Interviewer: The target is a DUF6415 family natural product biosynthesis protein from Streptomyces, possibly just one domain of it: MTTAPGTVPRWVPKHDAAALADILAKAKAWQPLVIAGIFEDLDLALESPQPPPVEDLTALIGRLREHFRRLRDIAVSDPKFPPSDELEAVIKQGTPLYEAETPAGYRSALGLARRLAYAVHDLLDELITTLQDTE

The starting design is a 78-residue minibinder: SAEEIIRQKERFIELLEEYIEAVKAGDEEAKRRVARELVDVLEYLIPEMRAGLKDGESAELERDFSELLEELREFLAQ

Structure prediction before any mutation:
């Protein structure tokens, strides 16, 4: 923005319309990580007294995979602060479960859900410990 | 809460769209009105983003939000 003639220079904004639109696009893409929702899914997989119906189980496995992916991405987000040996071990143990196709049989799929939930729990636990140590 | 963070994210998106339109139109009254609302939303969102688990994209967004908040406060102080 140019300064108007005959006036002293004024404060000018740092964000033009294009910069604001870039922030808007990033905000639209942002999916806040909700730790309480992760714990709810862990409870469904591990602590529920009754196993979920088949359609709920399929959706739960999908959500658990997404939780693992997002937590893993957080763990490796800063190359200057690589994950600890403990965190790398948890990622390595959980990656085959994350990559596995959902079995066709209900009991096998339930087994995958429970194993994936343990992997998500371990990864979340290590990440929360890391955050508490850096405060 | 999770529901509140999502609600405030959606509110931010609507307000930023309005703000961008006000900037393009040169509508100073609309800019100031929307800027005040944007400050309120950002003052809620930024601490929530700082307290949570962040990947690189959300950490970058939090910095963008903080820089925008600073600018909006400066604008409103004019």
């Amino acid at each position: 923005m140019t300064t108007a003639p005959g006036t002293v220079p004024r404060w000018v904004p740092k964000h033009d319309a294009a910069a604001l639109a870039d922030i808007l696009a990033k905000a639209k893409a942002w999916q806040p990580l909700v730790i309480a929702g992760i714990f709810e899914d862990l409870d469904l997989a591990l602590e529920s007294p009754q196993p979920p119906p088949v359609e709920d189980l399929t959706a739960l496995i999908g959500r658990l995979r997404e939780h693992f992916r997002r937590l893993r991405d957080i763990a490796v987000s800063d190359p200057k602060f690589p994950p600890s040996d403990e965190l790398e071990a948890v990622i390595k143990q959980g990656t085959p479960l994350y990559e596995a196709e959902t079995p066709a049989g209900y009991r096998s799929a339930l087994g995958l859900a429970r194993r994936l939930a343990y992997a998500v729990h371990d990864l979340l636990d290590e990440l929360i410990t890391t955050l508490q140590d850096t405060e | 809460s999770a529901e509140e963070i999502i609600r405030q994210k959606e509110r931010f998106i609507e307000l930023l769209e309005e703000y961008i339109e006000a900037v393009k139109a040169g509508d100073e009254e609309a800019k100031r009105r929307v800027a005040r609302e944007l400050v309120d939303v950002l003052e809620y969102l930024i601490p929530e983003m700082r307290a949570g688990l962040k990947d690189g994209e959300s950490a970058e967004l939090e910095r963008d939000f903080s820089e925008l908040l600073e600018e909006l406060r400066e604008f409103l102080a004019q």

Where does it sit?

Designer: Its first and third helices cover the target's helical stretch from A17 to K28 and reach the flanking loops around W11 and W30. The binder loop carrying L53 approaches the target's L33, I35 and L131. All structures here are computed, and every verdict on binding comes from a prediction about the interface rather than a measurement.

Interviewer: What do F12P and L16I do in the first helix?

Designer: The mutant ranks about the same. Proline gives up phenylalanine's packing against target I23 and A27, while isoleucine keeps target L24 but loses L20 and I23. A new salt bridge from binder D55 to target R70 may compensate.

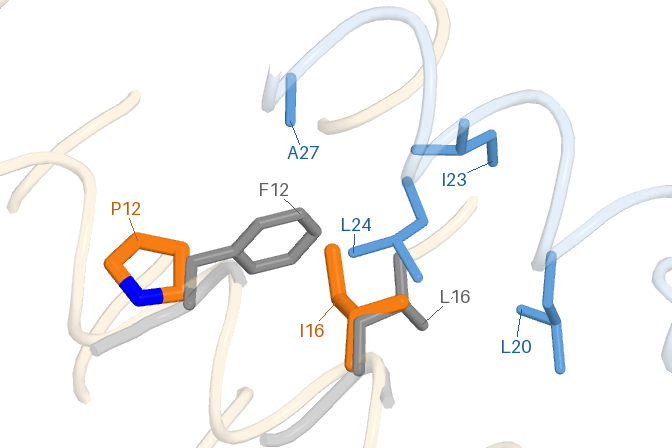
F12P and L16I near target L20, I23, L24 and A27, with old side chains gray, new ones orange and target residues blue. The close-ups each come from a single predicted structure, whose polar contacts are dashed; the text follows the consensus of the predictions, so the two can differ.

Interviewer: And E60Q with Q78L?

Designer: The pair is predicted to be harmless, but brings no gain. Glutamine in the third helix loses the salt bridge to target K26, and the terminal leucine rests on target W11 as glutamine does.

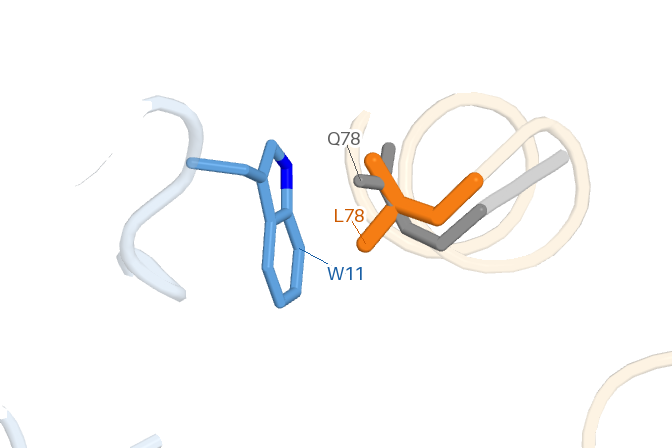
Q78L beside target W11.

Interviewer: What about L16A with G52S?

Designer: Predicted binding hardly changes. Alanine only grazes target L24, and the loop serine loses glycine's faint contact with target L131. A large side chain at 16 seems dispensable.

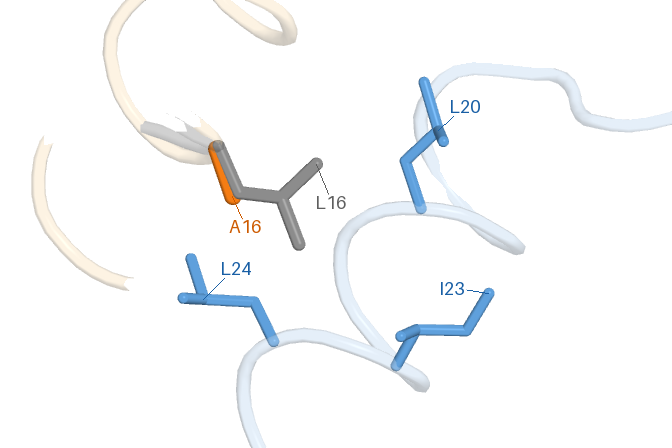
L16A facing target L20, I23 and L24.

Interviewer: How do K9V and L16Y fare?

Designer: This mutant is predicted to bind more weakly. Valine still touches target W30 but loses lysine's hydrogen bond to that backbone and its packing on P32. Tyrosine hydrogen-bonds to the backbone of target L20, yet binder F12, I13 and Y19 all lose contacts, perhaps through crowding. Either mutation could be responsible.

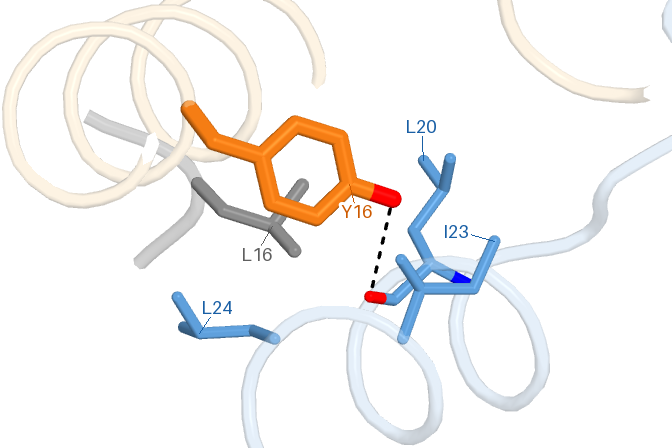
L16Y with target L20, I23 and L24.

Interviewer: F12L together with E60D?

Designer: Both are predicted to be tolerated. Leucine scarcely reaches target A27 and misses I23, and the shorter aspartate loses target K26. Again, neither original side chain looks essential.

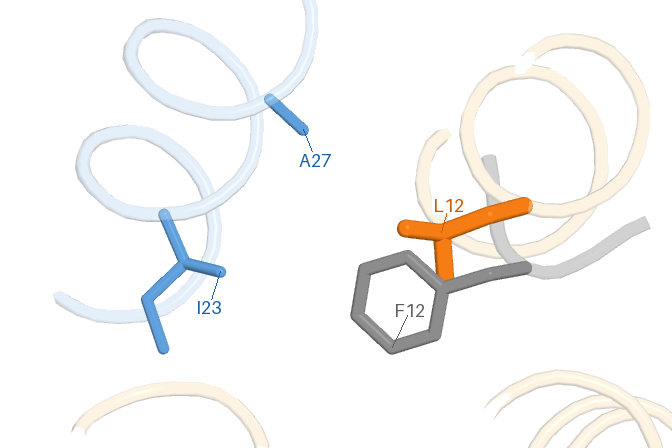
F12L near target I23 and A27.

Interviewer: Next, V23I and D55N?

Designer: The ranking holds steady. Isoleucine brushes target L20 just as valine does, and the loop asparagine preserves aspartate's packing against target I74.

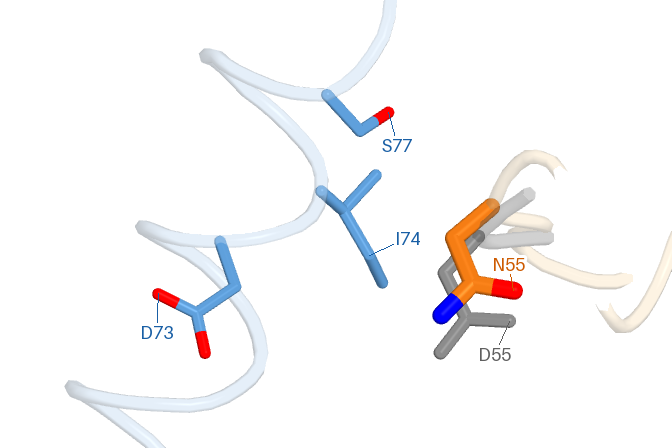
D55N near target D73, I74 and S77.

Interviewer: What happens with S58E and E71D in the third helix?

Designer: They are predicted to leave binding much as it is. Serine hardly meets target W30, whereas glutamate packs and hydrogen-bonds there. Aspartate keeps the hydrogen bonds to target K14 and H15 but lets go of W11 and P13, so a gain and a loss may cancel.

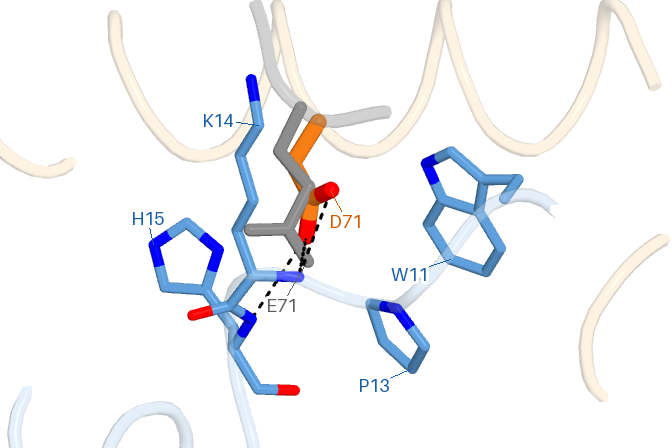
E71D beside target W11, P13, K14 and H15.

Interviewer: And K54R with F75Q?

Designer: This one ranks neither better nor worse. Arginine, like lysine, only skims target I74. Glutamine takes over phenylalanine's contact with target W11, which apparently needs no aromatic partner here.

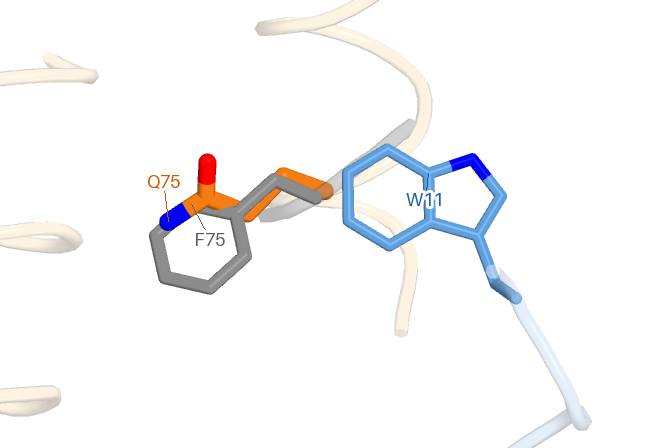
F75Q next to target W11.

Interviewer: What of E48A and R73Q?

Designer: They are predicted to be harmless. Neither position, in the second and third helices respectively, holds a stable contact with the target before or after.

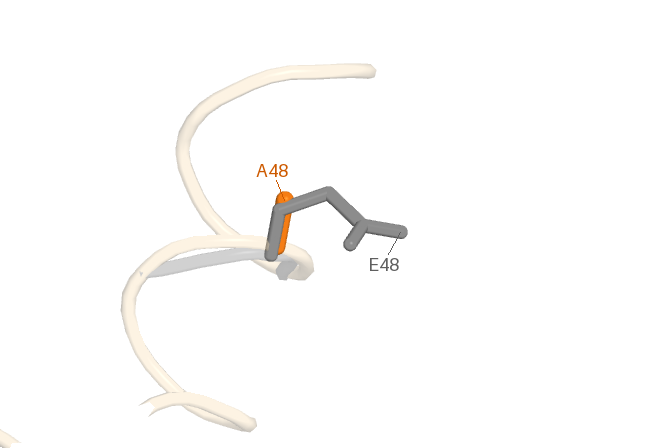
E48A, with the old binder laid onto the new pose and no target residue close enough to draw.

Interviewer: How about K54M and A59R?

Designer: The mutant is predicted to bind more tightly and becomes the working design. Methionine remains as marginal as lysine near target I74 and S77. Arginine, early in the third helix, reaches where alanine cannot, hydrogen-bonding to target S77 and lying against D78. A long, positive side chain suits that acidic spot and is the likelier cause, though the two mutations arrive together.

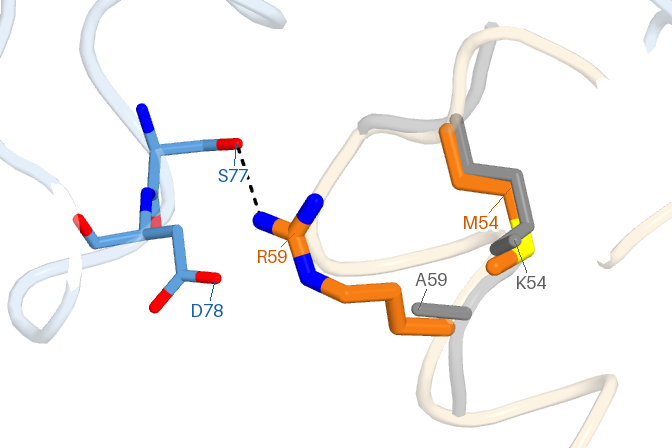
A59R and K54M near target S77 and D78.

Interviewer: From there, E71L and E74L?

Designer: The pair is predicted to be tolerated, with no gain. Leucine at 71 still touches target K14 and H15 but cannot make glutamate's hydrogen bonds, and binder positions 71, 74, 75 and 78 all leave target W11. A new hydrogen bond from binder Y19 to target H15 may offset some of this.

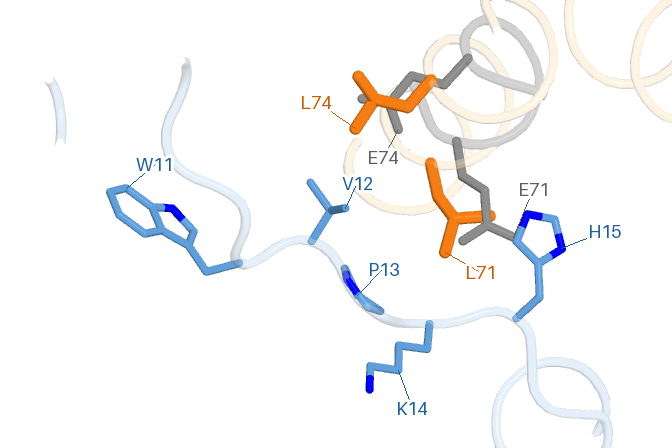
E71L and E74L by the target loop from W11 to H15.

Interviewer: And I20L with R59N?

Designer: That ranks worse than the working design. Leucine in the first helix trades target L24 for A17 and A21. The shorter asparagine loses target S77 and D78, which fits the idea that arginine's reach matters, although the leucine could contribute too.

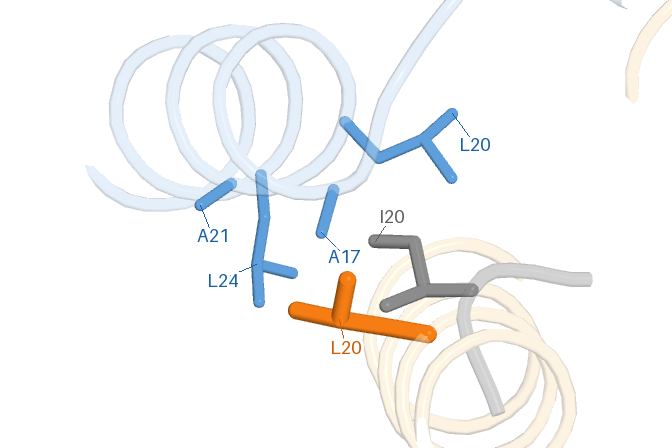
I20L among target A17, L20, A21 and L24.

Interviewer: What do L16Q and L53M bring?

Designer: Together they are predicted to be advantageous, and both enter the working design. Glutamine keeps target L24 and swaps its other packing for a hydrogen bond to the backbone of L20. Flexible, nonpolar methionine retains target L33, I74, L127 and L131, loses I35, and reaches L124 and I128. It may fit that hydrophobic pocket better, but neither mutation is tested alone.

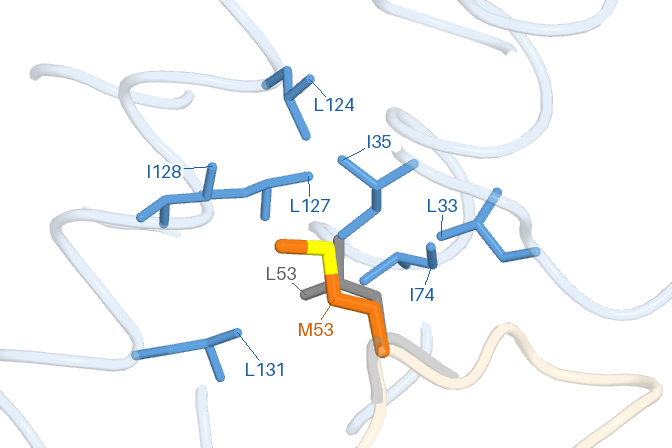
L53M among target L33, I35, I74, L124, L127, I128 and L131.

Interviewer: What about D55G by itself?

Designer: It is predicted to be harmful. Aspartate packs against target D73 and I74, while glycine hardly touches them, and binder M53 loses target I128. Lost packing or a floppier loop presumably outweighs relief from the like charge of target D73. The asparagine tolerated earlier keeps a side chain there.

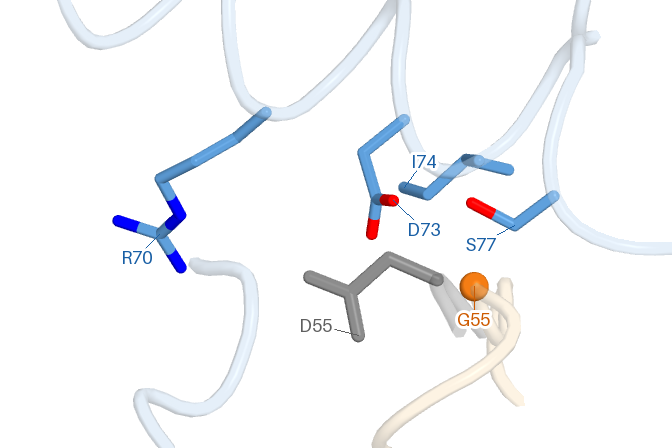
D55G near target R70, D73, I74 and S77.

Interviewer: And S58E alone?

Designer: The mutant is predicted to bind better, so the working design takes it on. Replacing serine's glancing contact, glutamate packs on target W30, hydrogen-bonds to it and forms a salt bridge with target R70. That bridge is absent from the earlier mutant with E71D, which might explain the different outcomes, though the rest of the binder differs too.

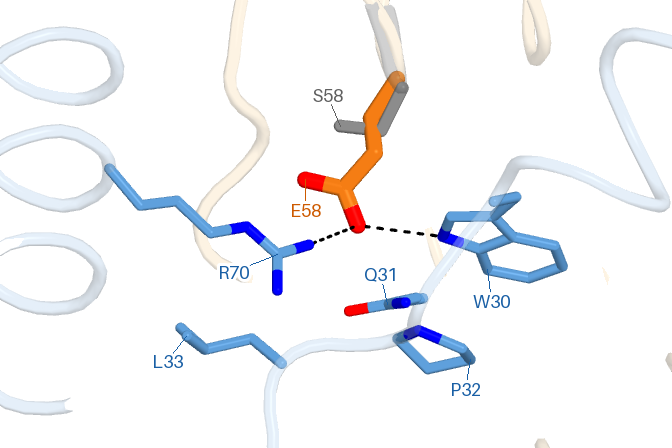
S58E with target W30, L33 and R70.

Interviewer: Then M53Q and E74H?

Designer: This ranks far worse. Histidine preserves glutamate's hydrogen bond and packing with target W11. Glutamine, however, loses methionine's contacts with target L33, I35 and L127, touching just I74 and L131. A polar amide in a hydrophobic pocket is the more plausible culprit.

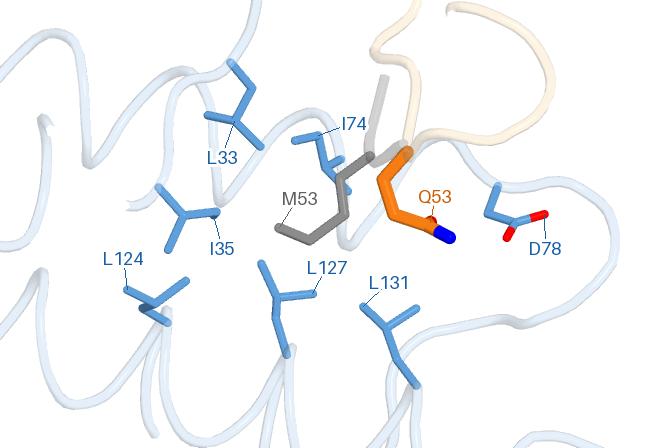
M53Q near target L33, I35, I74, L127 and L131.

Interviewer: How does E58R with L68K do?

Designer: It is predicted to bind much more weakly. Arginine forfeits the hydrogen bond to target W30 and the bridge to R70, whose charge it now shares. Lysine still touches target I23 but brings a charge to leucine's nonpolar contact. Both could cost something.

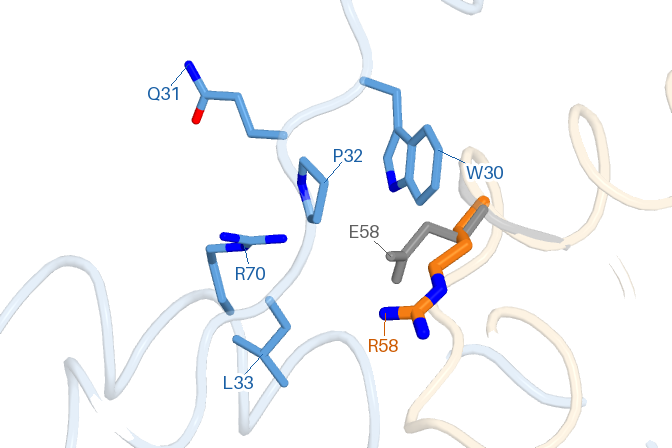
E58R near target W30, L33 and R70.

Interviewer: And K9F with L68T?

Designer: The combination is predicted to be severely damaging, and its placement on the target is too uncertain to read contacts from. Phenylalanine cannot supply lysine's hydrogen bond to the backbone of target W30, and threonine offers less nonpolar surface for target I23, but those explanations are conjecture.

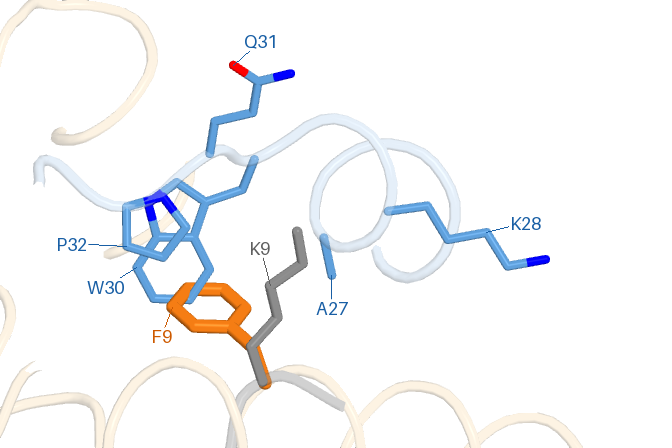
K9F near target W30 and P32, with the mutant laid onto the earlier design's pose.

Interviewer: Which design comes out best overall?

Designer: The one carrying L16Q, L53M, K54M, S58E and A59R. It ranks far better than the start, with a confidently predicted interface: SAEEIIRQKERFIELQEEYIEAVKAGDEEAKRRVARELVDVLEYLIPEMRAGMMDGEERELERDFSELLEELREFLAQ

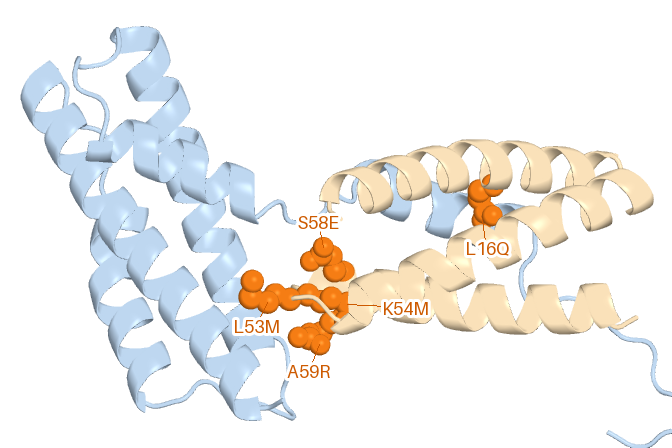
The whole final complex, with the target pale blue, the binder pale orange and side chains that differ from the start as orange spheres.

Interviewer: So what does this target want from a binder?

Designer: The predictions favor a hydrophobic core with well-placed polar contacts around it. Binder I13, I20, L61, F65 and L68 cover the target's helical face, and a nonpolar residue at 53, methionine in the best design, occupies the pocket by target L33, I74 and L127. They also favor glutamate at 58 for target W30 and R70, arginine at 59 for target S77 and D78, and keeping lysine at 9 for the W30 backbone. Binder positions 12, 60, 71 and 75 look forgiving, as does 16, short of tyrosine.

The clearest thing to avoid is glycine at 55. On the less certain evidence of paired mutations, the predictions also argue against a polar residue at 53 or 68, a positive charge at 58, a short side chain at 59 and a hydrophobic replacement at 9.